# Mutating a nanobody against PilZ

A tryptophan on a β-strand, with an isoleucine on one side and two arginines on the other, is the most distinctive residue of the site studied here on the pilus assembly protein PilZ from Caulobacterales. All structures and mutation effects were computed, and none came from experiment.

Target sequence: MERRRAPRQRTFLAGRLAYGDPAVTISCGIRNLSPAGARIELESPVLLTLSVRLLVPRDGVAHDATVIWRRGAQVGLALTGAHDLRDSVDEQIRTLQAIWKEMALR

Starting nanobody: QVQLQESGGGLVQAGGSLRLSCAASGRTDTTLLLGWFRQAPGKEREFVAAVHQVRGKTYYADSVKGRFTISRDNAKNTVFLQMNSLKPEDTAVYYCAGSVEVSERKTVENYNYWGKGTQVTVSS

Numbering is sequential along each chain and follows no antibody scheme. Residues belong to the nanobody, whose binding loops are CDR1, CDR2 and CDR3, unless marked as the target's.

## Mutant 1

Leu32→Asp in CDR1 and Val100→Tyr in CDR3 were made in the starting design, which had no reliable placement on the target. The pair was a predicted loss for binding. The mutant could not be placed either, so no contacts explained the result.

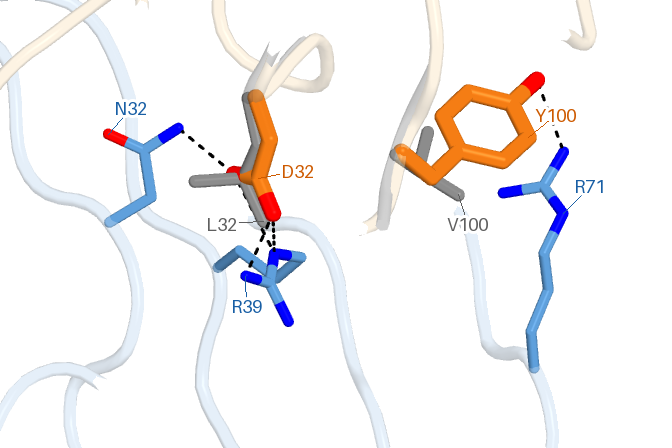
Leu32→Asp and Val100→Tyr near target Asn32, Arg39 and Arg71, with the old binder overlaid on the new pose (old side chains gray, new ones orange, target residues blue). Only one of the repeated predictions is pictured each time, with dashes for its possible hydrogen bonds; a bond that most other predictions lack is treated as absent in the text.

## Mutant 2

Thr30→Glu and Leu32→Met in CDR1 joined Arg55→Ser in CDR2, again with no established contacts to lose. The model said they weakened the interface. The loops became more negative, and the binding position stayed uncertain.

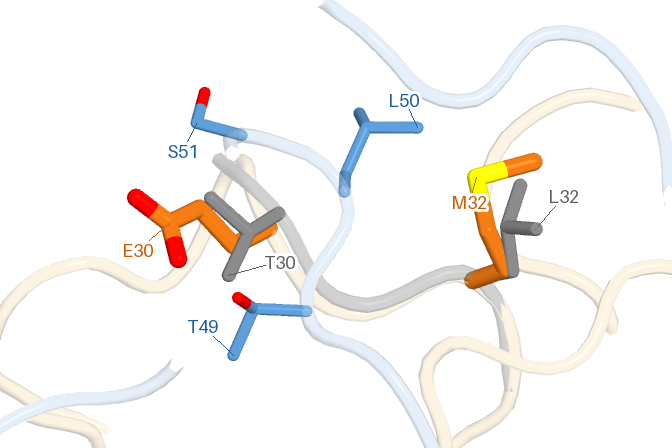
Leu32→Met and Thr30→Glu near target Thr49, Leu50 and Ser51, with the old binder overlaid on the new pose.

## Mutant 3

His52→Gly removed a CDR2 side chain from the starting design, and Glu101→Gln removed a CDR3 charge. Following these mutations, the complex was predicted to be less stable. No dependable structure emerged to show why.

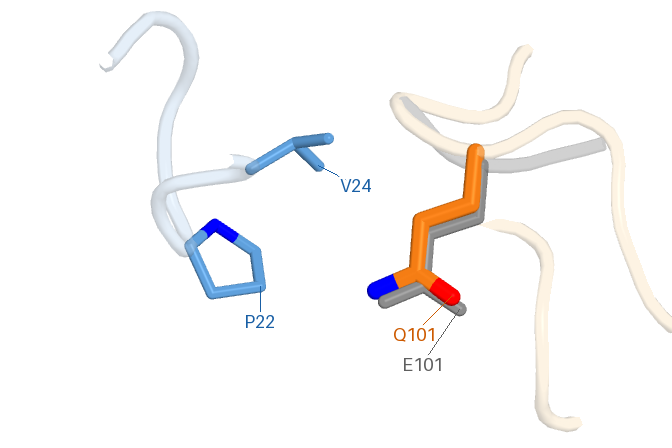
Glu101→Gln near target Pro22 and Val24, with the old binder overlaid on the new pose.

## Mutant 4

Arg27→Phe and Leu32→Arg moved a positive charge along CDR1, alongside Glu101→Gln. Predicted affinity came out behind that of the starting design. The docking remained unresolved, as did the cause.

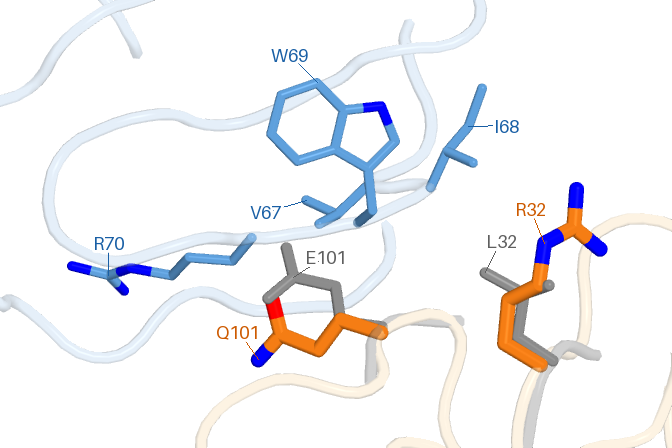
Leu32→Arg and Glu101→Gln near target Val67 to Arg70, with the old binder overlaid on the new pose.

## Mutant 5

Thr31→Val replaced a CDR1 hydroxyl with a methyl, and Glu101→Asp shortened a CDR3 acid. Neither old residue had a defined partner. The pair was a predicted gain for binding and became the best design so far.

The nanobody now had a credible pose, in which Asp101 hydrogen-bonded to the backbone of target Gly72 and Val31 grazed target Leu50. A less polar CDR1 or a less mobile acid may have helped, but their effects were not separated.

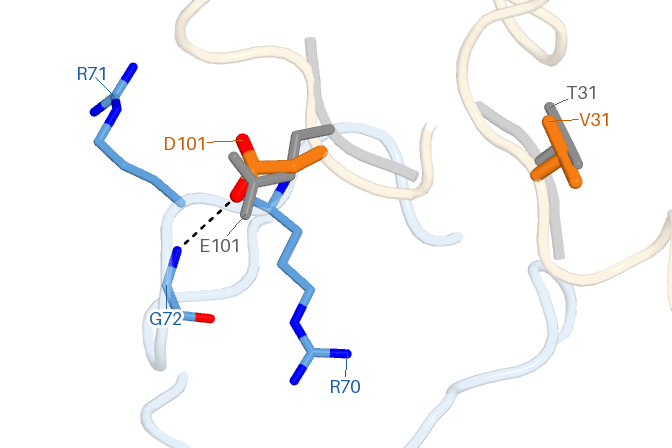
Glu101→Asp and Thr31→Val, with target Arg70, Arg71 and Gly72.

## Mutant 6

Lys57→Ser changed a CDR2 residue with no lasting contact, while Asp101→Glu lengthened the acid bonded to target Gly72. The model said the interface stayed about as strong, and the mutations were not kept.

Glu101 made the same bond and also lay against target Arg70, while Leu32 gained contact with target Ile68. Either acid seemed able to serve here, so shortening it was unlikely to be the whole explanation for mutant 5.

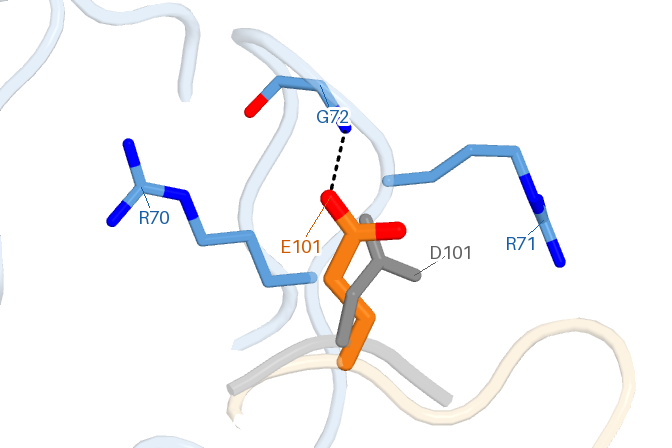
Asp101→Glu beside target Arg70, Arg71 and Gly72.

## Mutant 7

Val54→Ala trimmed a CDR2 residue resting on target Leu50 and Thr66, and Arg55→His replaced one resting on target Ile68. Tyr113→Arg changed a CDR3 residue that brushed target Leu47. Following these mutations, the modelled complex was less stable.

The nanobody no longer docked reliably. Reduced CDR2 packing or a new charge near a leucine could have been responsible.

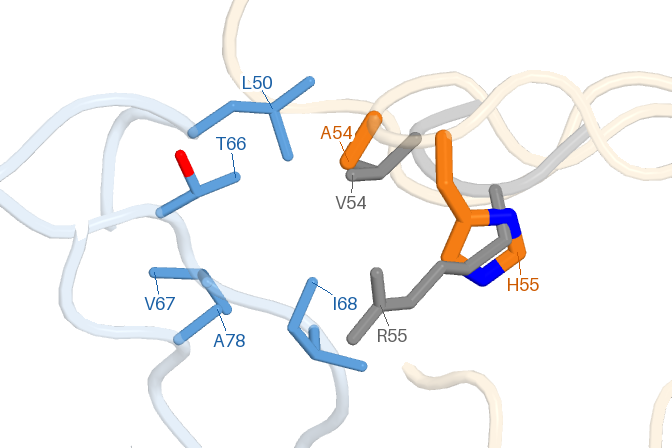
Val54→Ala and Arg55→His near target Leu50, Thr66 and Ile68.

## Mutant 8

Arg55→Ala cut back the side chain on target Ile68. Val100→Ile and Tyr113→Trp enlarged two residues that met target Leu47, the first firmly and the second lightly. Predicted affinity came out about even with mutant 5, which remained the best design so far.

Trp113 packed against target Leu47 and Ile100 against target Arg70, but Ala55 had no steady partner. Val54 left target Leu50, and the hydrogen bonds from Asp101 to target Gly72 and from Val102 to target Arg70 disappeared. The new packing may have offset these losses.

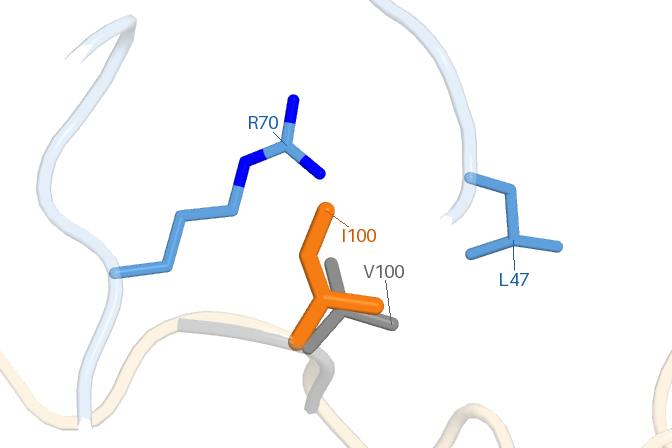
Val100→Ile with target Leu47 and Arg70.

## Mutant 9

Thr30→Leu enlarged a residue nestled against target Leu47, Leu48 and Thr49, and Leu32→Trp enlarged one against target Leu50, Val67 and Trp69. His52→Leu replaced a ring that touched target Ile68 and hydrogen-bonded to its backbone. Together they were a large predicted loss for binding.

No convincing pose survived. The bulkier CDR1 residues may have crowded their sites, and a leucine side chain cannot supply histidine's hydrogen bond.

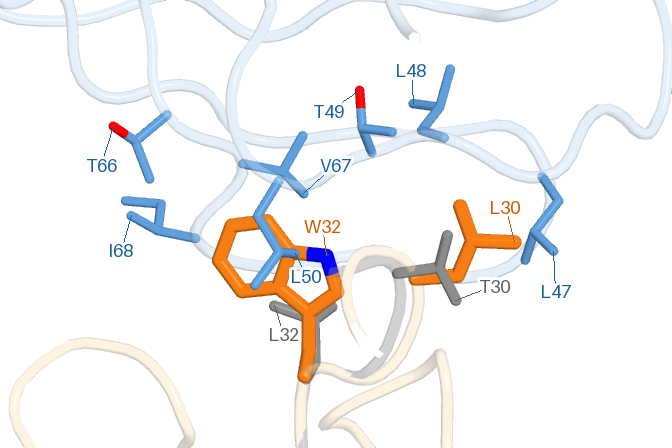
Leu32→Trp and Thr30→Leu overlaid on the earlier design's pose, near target Leu47 to Leu50 and Thr66 to Ile68.

## Mutant 10

Val102→Thr altered a CDR3 residue that leaned on target Trp69 and paired backbone to backbone with target Arg70. Asn112→Asp, in the same loop, altered one without a regular contact. The model said the pair greatly strengthened the interface, and this became the best design so far.

Thr102 kept the backbone pairing and added another hydrogen bond to the backbone of target Arg70. Its packing on target Trp69 was not seen in this structure, and Val54 lost target Leu50. Threonine has valine's branched shape plus a hydroxyl, which probably suited an exposed strand edge. Asp112 had no steady contact, though longer-range attraction to the target's arginines could have contributed.

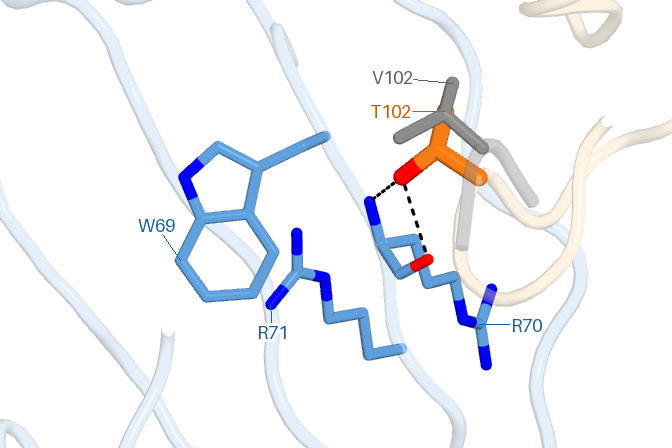
Val102→Thr beside target Trp69, Arg70 and Arg71.

## Mutant 11

Asp29→His changed the CDR1 residue whose backbone paired with that of target Leu50. Thr30→Phe put a ring where threonine met target Leu47, Leu48 and Thr49. Following these mutations, the computed complex was far less stable.

The binding position became uncertain. As in mutant 9, position 30 may have lacked room for a large side chain, although losing Asp29 could also have mattered.

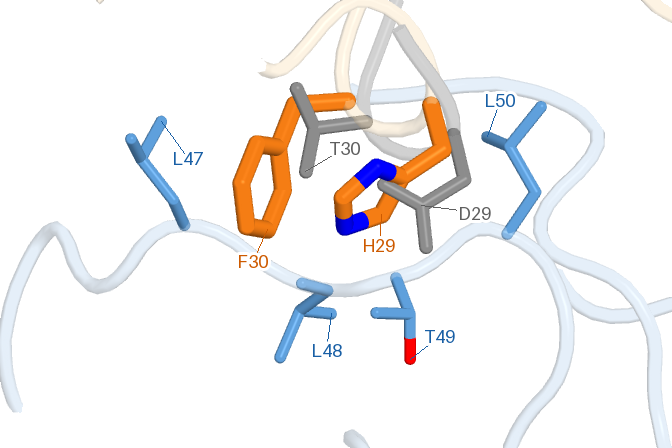
Thr30→Phe and Asp29→His near target Leu47 to Leu50.

## Mutant 12

Arg55→Leu replaced the arginine lying on target Ile68. Lys57→Thr in CDR2 and Glu104→Gly in CDR3 removed charges with no persistent partners. Predicted affinity came out ahead of mutant 10, and all three were carried forward in the best design so far.

Leu55 only skimmed target Ile68, and the other two still made no lasting contact, so contacts did not explain the gain. A less positive CDR2 may have suited this arginine-bearing surface.

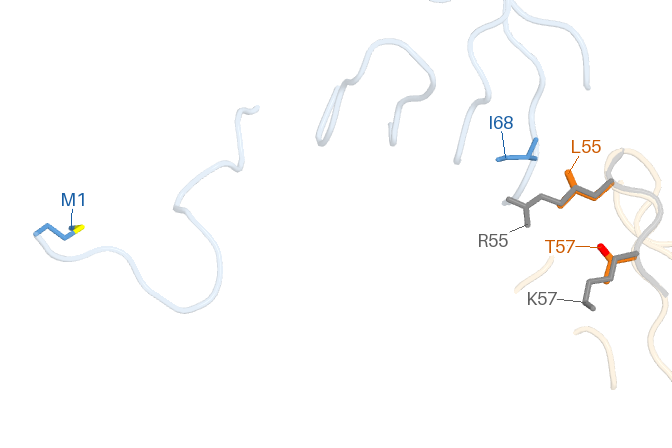
Arg55→Leu and Lys57→Thr with target Met1 and Ile68.

## Mutant 13

Asp29→Glu lengthened the residue paired with the backbone of target Leu50, and Tyr113→Phe took the hydroxyl from a ring just reaching target Leu47. The pair was a large predicted loss for binding.

Glu29 retained the backbone bond and added packing on target Thr49, while Phe113 lost its light contact. These small changes did not account for so large a drop.

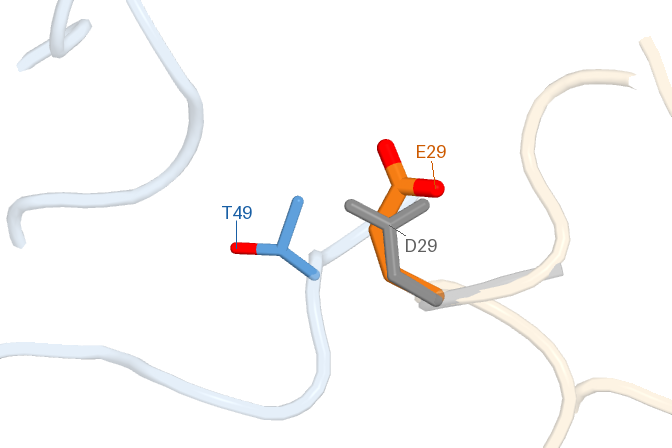
Asp29→Glu beside target Thr49.

## Mutant 14

Asp29→Asn and Asp101→Asn neutralized the residues bonded to target Leu50 and Gly72, respectively. The model said they weakened the interface.

Asn29 kept its backbone bond and settled against target Thr49. Asn101 lost its hydrogen bond and only brushed target Arg70, Arg71 and Gly72. An acid probably fitted better beside those arginines, though position 29 may have shared the cost.

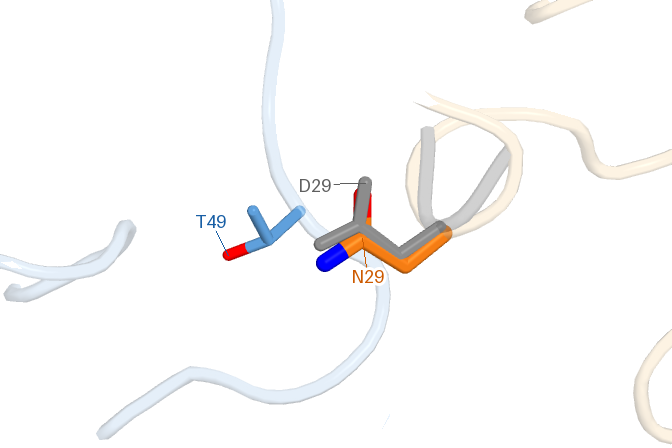
Asp29→Asn beside target Thr49.

## Mutant 15

Leu32→Met changed the residue seated on target Leu50, Val67 and Trp69. Leu55→Phe enlarged one in faint contact with target Ile68, and Asp101→Leu removed the acid bonded to target Gly72. Following these mutations, the predicted complex was much less stable.

The mutant had no trustworthy placement. Leucine's inability to replace the acid's hydrogen bond was one plausible cause, and disturbed packing at 32 or 55 was another.

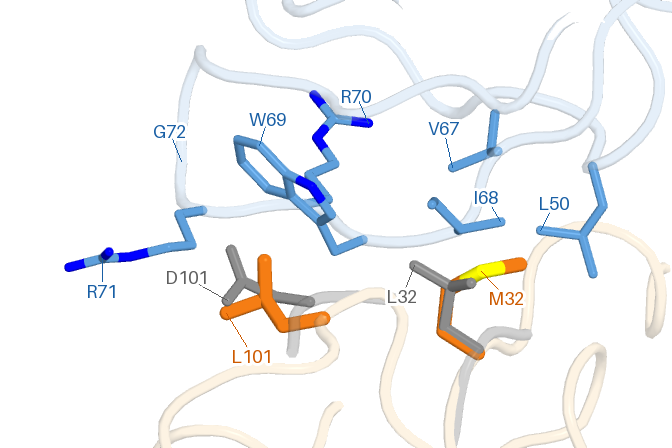
Leu32→Met and Asp101→Leu overlaid on the earlier design's pose, near target Leu50 and Val67 to Gly72.

## Mutant 16

Leu55→Pro changed the residue skimming target Ile68, and Asp101→Glu again extended the acid at target Gly72. Predicted affinity came out far behind that of the best design so far.

Glu101 held its bond, Pro55 and Val54 packed against target Ile68, and Gln53 reached target Leu50. However, Leu32 lost target Leu50 and Trp69, and His52 lost its packing on target Ile68. Since glutamate had been tolerated in mutant 6, proline's rigid backbone was the likelier cause, perhaps by reshaping CDR2.

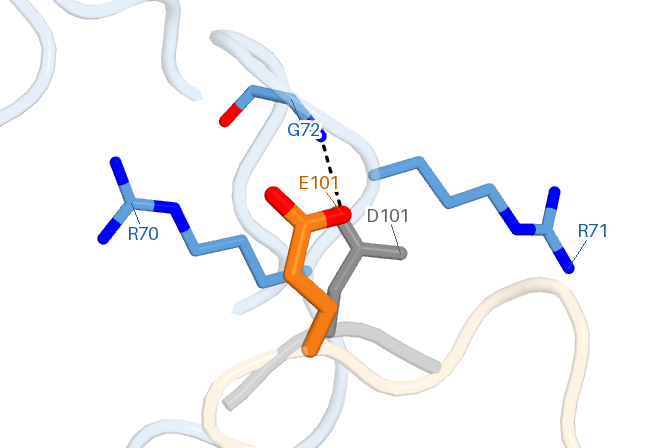
Asp101→Glu with target Arg70, Arg71 and Gly72.

## Mutant 17

Arg27→Glu reversed a CDR1 charge at the fringe of target Leu47 and Thr49, and Asp101→Glu lengthened the partner of target Gly72. Thr102→Ser removed a methyl from the residue doubly bonded to target Arg70, which in the best design so far also rested on target Trp69. The three were a large predicted loss for binding.

Glu101 and Ser102 preserved those contacts, and Glu27 still grazed target Leu47, so the contacts offered little explanation. The charge reversal or a more flexible CDR3 may have been costly.

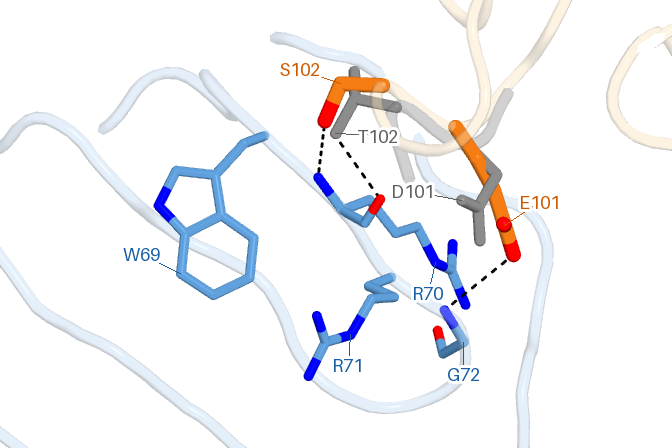
Thr102→Ser and Asp101→Glu beside target Trp69 to Gly72.

## The best design and what the target wanted

Mutant 12 was the best overall, carrying Thr31→Val, Arg55→Leu, Lys57→Thr, Glu101→Asp, Val102→Thr, Glu104→Gly and Asn112→Asp. Its predicted binding was far better than the starting design's, and its interface was modelled with moderate confidence.

Final sequence: QVQLQESGGGLVQAGGSLRLSCAASGRTDTVLLLGWFRQAPGKEREFVAAVHQVLGTTYYADSVKGRFTISRDNAKNTVFLQMNSLKPEDTAVYYCAGSVDTSGRKTVENYDYWGKGTQVTVSS

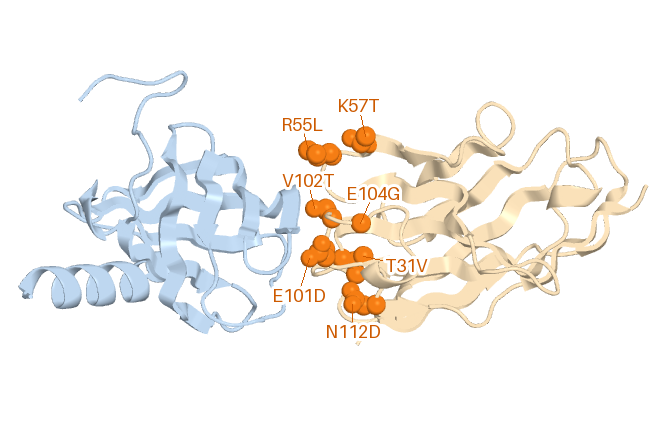
The whole final complex, with the target pale blue, the nanobody pale orange and side chains that differ from the start as orange spheres.

The predictions favored a binder that combined modest nonpolar packing with hydrogen bonds to the target's backbone. In CDR1, that meant aspartate at 29 paired with target Leu50, a small threonine at 30 against target Leu47 to Thr49, and leucine at 32 on target Leu50, Val67 and Trp69. In CDR2, His52 bonded to target Ile68 and Val54 covered target Thr66, with uncharged residues at 55 and 57.

In CDR3, the predictions favored Val100 on target Leu47, an acid at 101, preferably aspartate, for target Gly72, and threonine at 102 for target Trp69 and Arg70, with Ser103 against target Arg71. They disfavored bulk at 30, replacement of Asp29, Leu32 or His52, proline at 55 and a neutral residue at 101. Every mutant carried several mutations, so each of these preferences remained an inference.